User: A proline sits one residue from the end of this target, bacterial aspartate 1-decarboxylase. How does a 69-residue minibinder meet the surface around it?

Target: MLRCFLRAKIHRAMLTGADRDYIGSISIDPALLRAADIAPFEQVDVYNVDNGERLTTYAIEGKPGEICLNGAAACKGEPGQRVIIAAYAYLTPEDVPALAPRVVICGPGNVMIAPQ

Starting binder: SNLTPRRKRERDEMIQELREEFEELAAYFEKVSAAVKKHPDSKALQKEEAETRAELFAINFRIADLLAL

Predicted complex (target, then binder):
């Protein structure tokens, strides 16, 4: 039996844009993707902490500092709002003890704060 | 981690030094980012912001590596 667990989270990233005319996705600074170990085209959930909206989409590489909601997702937020970007994994019971979620917390400019 | 207590202290001292370097550079980054907003056509300021951003991530990746020991 597989159970779904949090694998990675980019916490309180600031939206820098919303582009209704692009293919549905979320554009993310490649350095944040590397820090969270989230791959291009990986499924992510996005939770908007300022308006309570939630959506499921996939990640693509953006520009440095960029967090942009694309396509229909663009209706779920505005530049300056904060979001949580979460990735999940399906694990067997055997793999659960080794789970170590990758949590990245954003500071000014969407630069991650120092790891704890 | 299989580090001895002495090695753990040495690792933790290195991490603390990197955290201090990060905080100083992060404060500088905020000043550069503000300057870029005031002068959005300055290629020199854009370059400085990009380089400073990359250094901040590099410091944090080094901290993450040390934490994994």
């Amino acid at each position: 039996m597989l159970r779904c667990f949090l694998r990675a989270k980019i916490h309180r990233a600031m939206l820098t844009g919303a582009d209704r005319d692009y293919i549905g996705s979320i554009s993310i600074d490649p350095a944040l993707l590397r820090a969270a170990d989230i791959a291009p085209f990986e499924q992510v959930d996005v939770y908007n902490v300022d308006n309570g909206e939630r959506l499921t989409t996939y990640a693509i590489e953006g520009k440095p500092g960029e967090i942009c909601l694309n396509g229909a997702a663009a209706c779920k937020g505005e530049p300056g709002q904060r979001v949580i970007i979460a990735a999940y994994a399906y694990l067997t019971p055997e793999d659960v003890p080794a789970l170590a979620p990758r949590v990245v917390i954003c500071g000014p400019g969407n630069v991650m704060i120092a790891p704890q | 981690s299989n580090l001895t207590p002495r090695r753990k202290r040495e690792r933790d001292e290195m991490i603390q030094e990197l955290r201090e370097e990060f905080e100083e550079l992060a404060a500088y980054f905020e000043k550069v980012s503000a300057a870029v907003k005031k002068h959005p056509d300055s290629k020199a300021l854009q370059k400085e912001e990009a380089e400073t951003r990359a250094e901040l991530f590099a410091i944090n990746f080094r901290i993450a590596d040390l934490l994994a020991l």

Model: The complexes are computer models, so every structure and outcome here is predicted rather than measured. That proline, target P115, meets binder R19 from helix 1 and I63 and L67 from helix 2. Nearby, target V111 lies on a strand, surrounded by binder F22, F29, R53, L56 and F57. Binder F57 and F61 also reach a target helix carrying A31, R34 and A35.

User: With that as the working design, what does R53→N do in the first round?

Model: It brings a large predicted loss. The arginine forms a salt bridge with target D29, lies against P64 and V111, and hydrogen-bonds to the G109 backbone. Asparagine is probably too short to do the same, though the variant cannot be placed reliably.

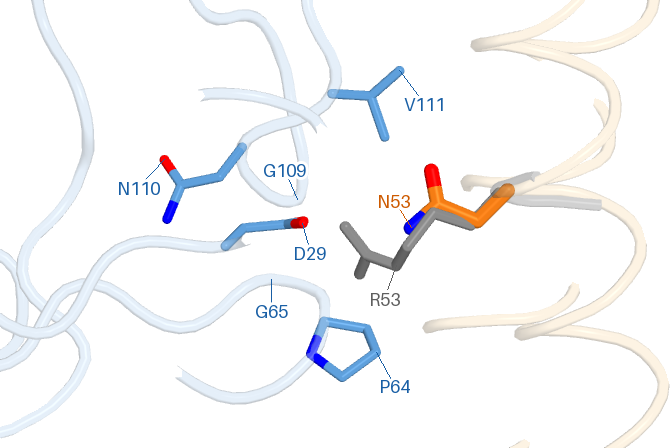
R53→N overlaid on the earlier pose near target D29, P64 and G109, with the old side chain gray, the new one orange and target residues blue. The close-ups each come from a single predicted structure, whose polar contacts are dashed; only those that persist from model to model count as bonds in the text.

User: What about R19→M with F29→V?

Model: The predicted loss is large, and the binding position becomes uncertain. Methionine cannot replace arginine's hydrogen bond to the target's P115 backbone, and valine has less reach toward V111. Either edit could be responsible.

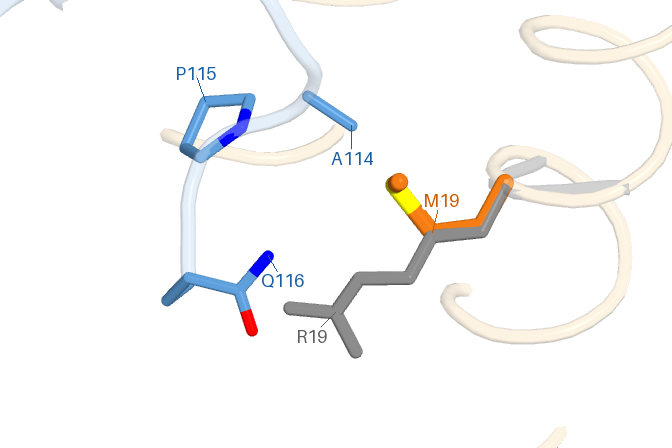
R19→M overlaid on the earlier pose, beside target A114, P115 and Q116.

User: And F29→S alone?

Model: Again a large predicted loss, with no dependable arrangement. Small, polar serine presumably cannot cover target V111 as the phenyl ring does.

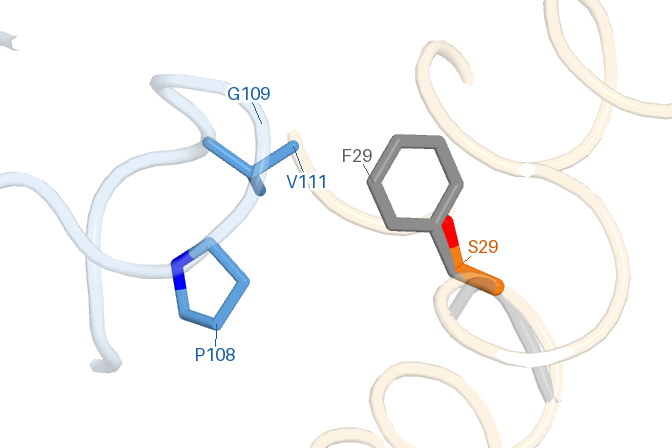
F29→S overlaid on the earlier pose, near target P108, G109 and V111.

User: How does I63→Q fare?

Model: A large loss is predicted. Isoleucine rests against the nonpolar ring of target P115, which may suit a polar amide poorly. The model is too uncertain to show what glutamine touches.

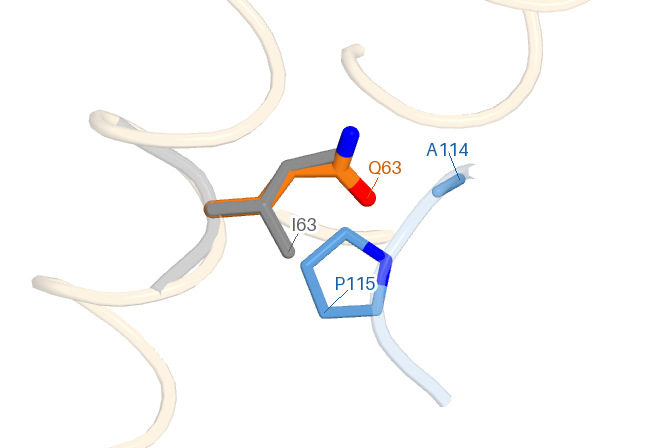
I63→Q beside target A114 and P115.

User: What happens with R53→L?

Model: This round gives a large predicted loss and no trustworthy placement. Since both asparagine and leucine fall short, the position seems to need arginine's reach and its ability to donate hydrogen bonds.

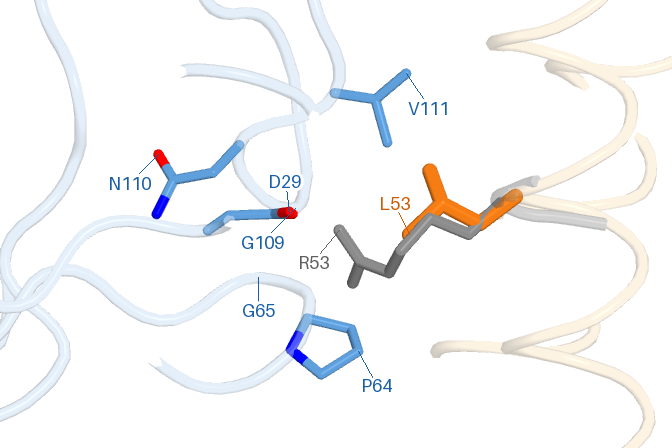
R53→L overlaid on the earlier pose, near target D29, P64 and G109.

User: And F22→H?

Model: It comes out as a predicted loss. Histidine keeps target I113, touches A114 and hydrogen-bonds to the M112 backbone, but gives up V111. The new bond apparently does not repay the lost hydrophobic cover. The starting binder remains the working design.

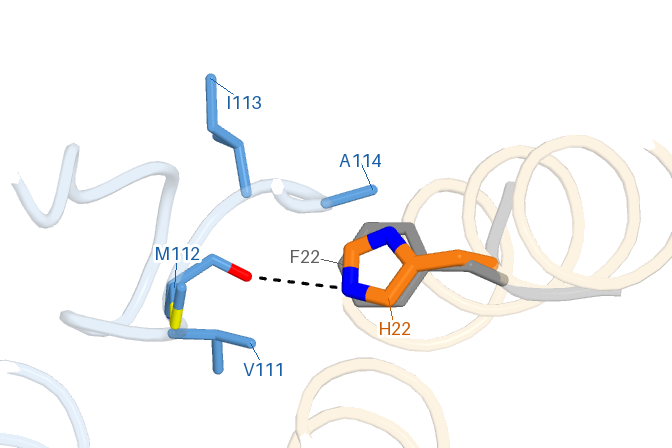
F22→H along target V111, M112, I113 and A114.

User: What does F57→V do?

Model: It yields a predicted gain and enters the working design. Phenylalanine contacts target A31, L32, V111 and M112, whereas valine meets only A31. Binder R19 picks up target Q116, while binder N60 lets go of I113 and A114. The contacts do not readily explain the gain; perhaps the ring crowds this spot.

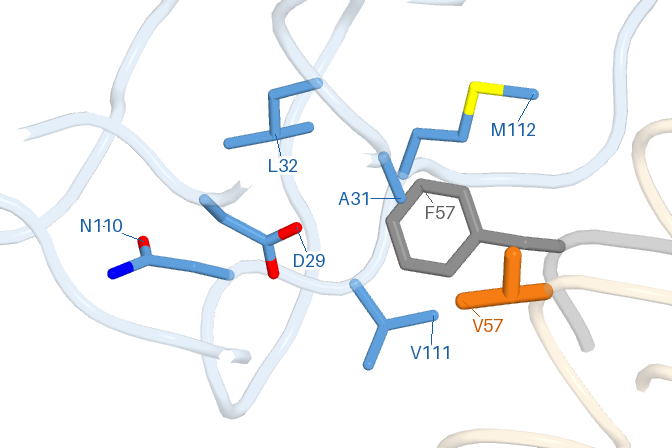
F57→V among target A31, L32, V111 and M112.

User: On that background, what about F22→L?

Model: The prediction is a large loss, without a reliable complex. The ring now spans target V111, I113 and A114. Leucine is nonpolar and histidine is flat, but this position may need both qualities together.

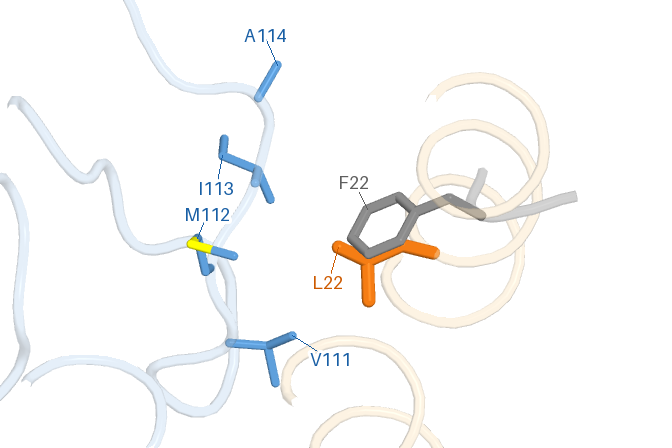
F22→L beside target V111, I113 and A114.

User: And R19→A with I63→H?

Model: Together they give a predicted loss. Histidine still touches target P115, but alanine drops arginine's hydrogen bond to that backbone and its contact with Q116. The missing bond is a plausible cause, although histidine may contribute.

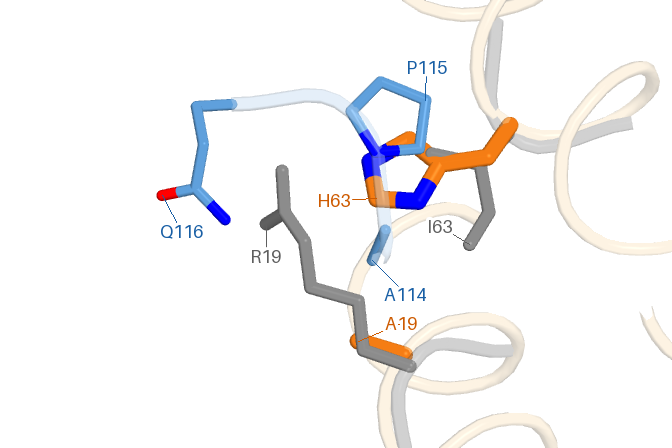
R19→A and I63→H around target A114, P115 and Q116.

User: What comes of K8→R?

Model: The prediction is essentially unchanged, and K8 stays. Neither side chain makes steady contact with the target. Binder R19 loses its contact with target Q116 at no evident cost.

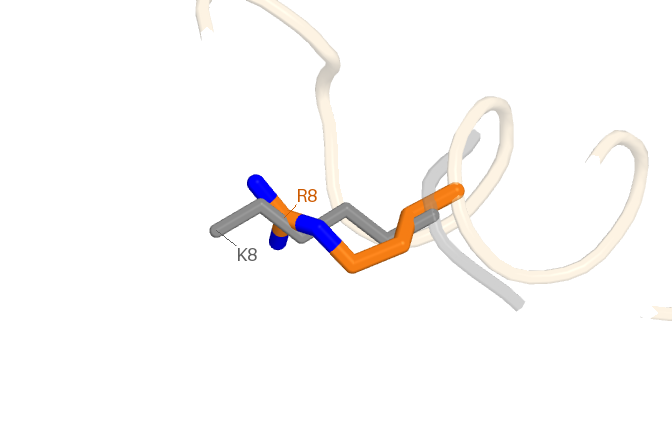
K8→R, with no target residue close enough to draw.

User: How about L56→Y with N60→L?

Model: The pair produces a large predicted loss and cannot be positioned with confidence. Tyrosine may be too bulky where L56 meets target V111, and leucine cannot make N60's hydrogen bond to the target's M112 backbone. This round does not separate the two.

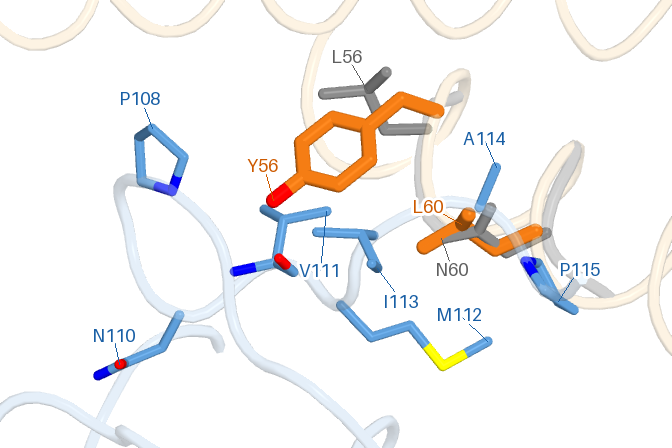
L56→Y and N60→L overlaid on the earlier pose, near target V111, M112 and P115.

User: And E30→R?

Model: No appreciable change is predicted, so E30 stays. Both side chains lie against target P108, suggesting that the sign of the charge matters little here.

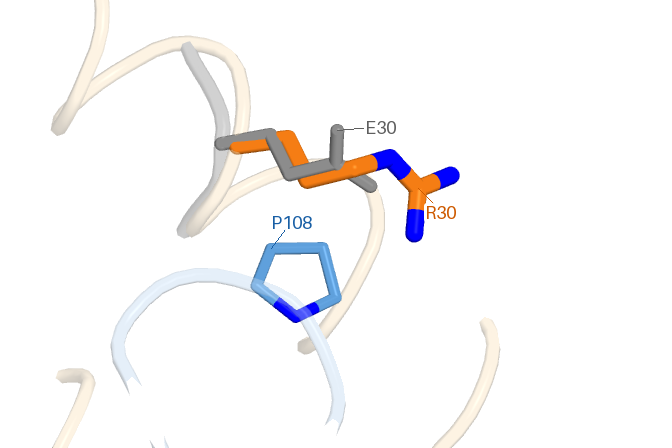
E30→R beside target P108.

User: What does F29→W do?

Model: A predicted loss follows. Tryptophan keeps target G109 and V111 and adds P108, and binder R53 regains a salt bridge to D29 that the working design lacks. However, binder F22 loses target I113. The larger ring may disturb the neighboring fit.

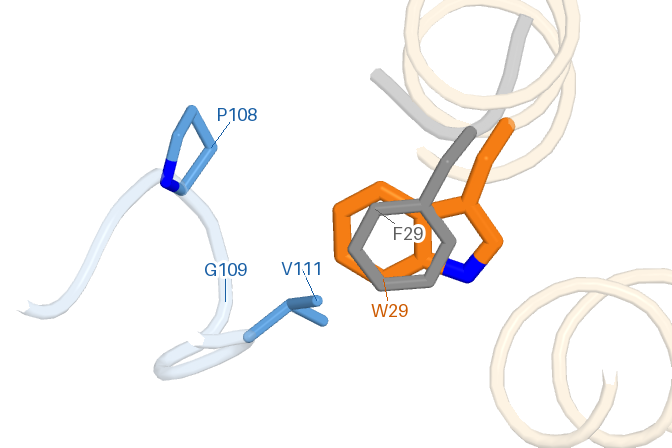
F29→W against target P108, G109 and V111.

User: And R19→K with V57→S?

Model: That is a large predicted loss. Lysine keeps the charge but only grazes the target's tail, without the P115 hydrogen bond, and serine hardly reaches target A31. Both patches loosen, so neither edit alone can be blamed.

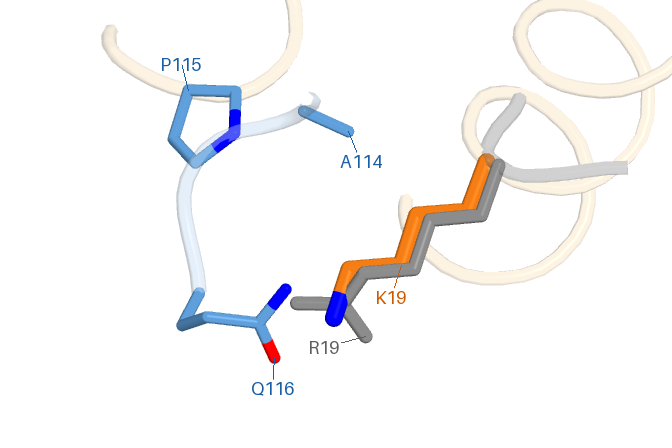
R19→K near target A114, P115 and Q116.

User: How does F61→L compare?

Model: It registers a predicted loss. Phenylalanine lies across target R34 and A35, while leucine just brushes R34. Reaching this helix seems to take the longer, broader ring.

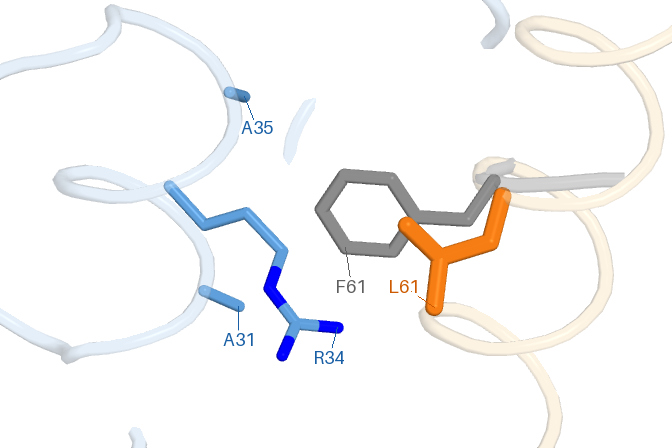
F61→L facing target A31, R34 and A35.

User: What about R7→Q with S33→L?

Model: This round brings a predicted gain, and both edits join V57 in the working design. Binder position 7 has no steady target contact before or after. Nor does S33, but leucine there reaches target P108 and G109. That added nonpolar contact is the likelier cause, though it is not tested alone.

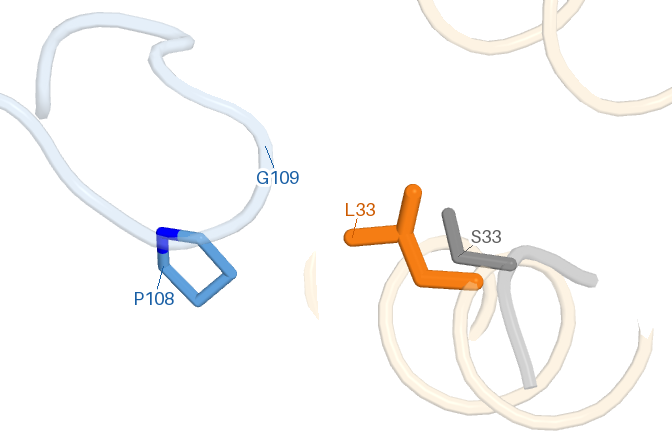
S33→L beside target P108 and G109.

User: And A64→L?

Model: A gain is predicted, and the edit is carried forward. Alanine scarcely reaches target P115, whereas leucine settles against it, probably enclosing the proline more fully alongside binder I63 and L67. Binder L33 meanwhile loses target G109.

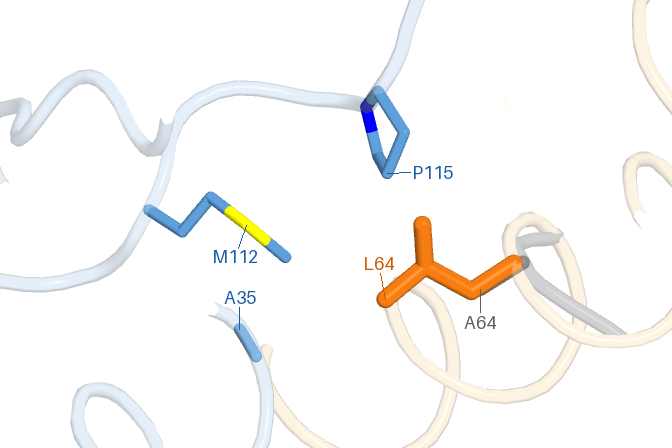
A64→L near target A35, M112 and P115.

User: What happens with R19→Q and N60→A?

Model: The prediction stays about level, and neither edit is kept. Glutamine preserves the hydrogen bond to the target's P115 backbone. Alanine loses the bond to M112 but still touches M112 and P115, while binder F61 gains M112 and F22 loses V111. In this combination, R19's charge and N60's hydrogen bond both appear dispensable.

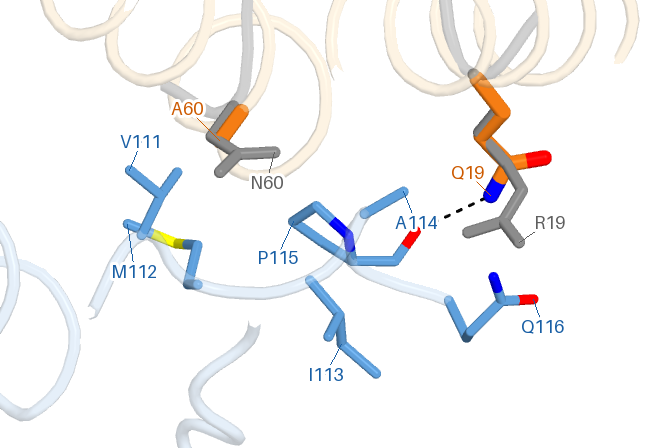
R19→Q and N60→A along target M112, A114 and P115.

User: And R19→V with L64→F?

Model: The result is a predicted loss. Phenylalanine extends from target P115 to A35 and M112, but valine only skims the tail and makes no bond to P115. The missing bond, the ring's bulk or both could account for it.

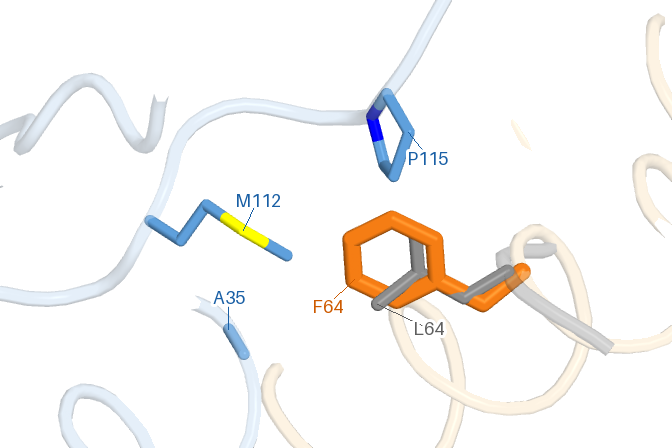
L64→F among target A35, M112 and P115.

User: Which design ranks best overall, and what does this target want?

Model: The best carries R7→Q, S33→L, F57→V and A64→L. It shows a large predicted gain over the start, with a confidently modeled interface.

Final binder: SNLTPRQKRERDEMIQELREEFEELAAYFEKVLAAVKKHPDSKALQKEEAETRAELVAINFRILDLLAL

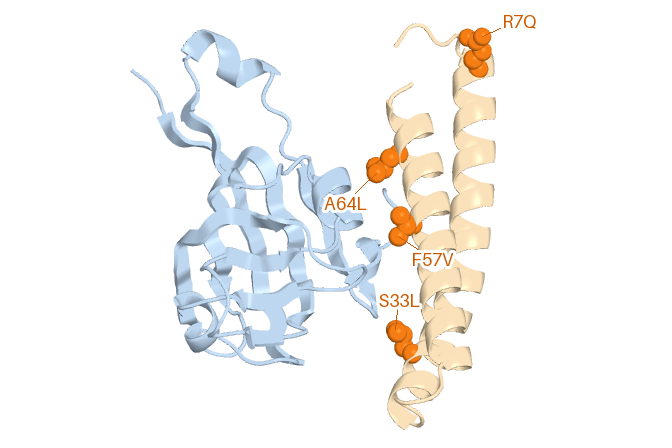
The final complex, with the target pale blue, the binder pale orange and side chains that differ from the start as orange spheres.

The predictions favor nonpolar cover over two target residues: binder F22, F29 and L56 around V111, and binder I63, L64 and L67 around P115. Binder L33 extends that surface to target P108. Against the target helix, they prefer compact valine at binder position 57 and phenylalanine at 61.

They also favor hydrogen bonds to the target's backbone, from arginine at 53 to G109 and from arginine, or possibly glutamine, at 19 to P115. Binder positions 8 and 30 tolerate arginine, and 60 accepts alanine alongside Q19.

The edits to avoid are those that replace the phenylalanines at 22, 29 or 61, shorten R53 or make 63 polar. Paired edits also argue, less firmly, against removing the hydrogen bond at 19 or combining tyrosine at 56 with leucine at 60. In these models, a side chain's fit appears to matter more than how many residues it touches.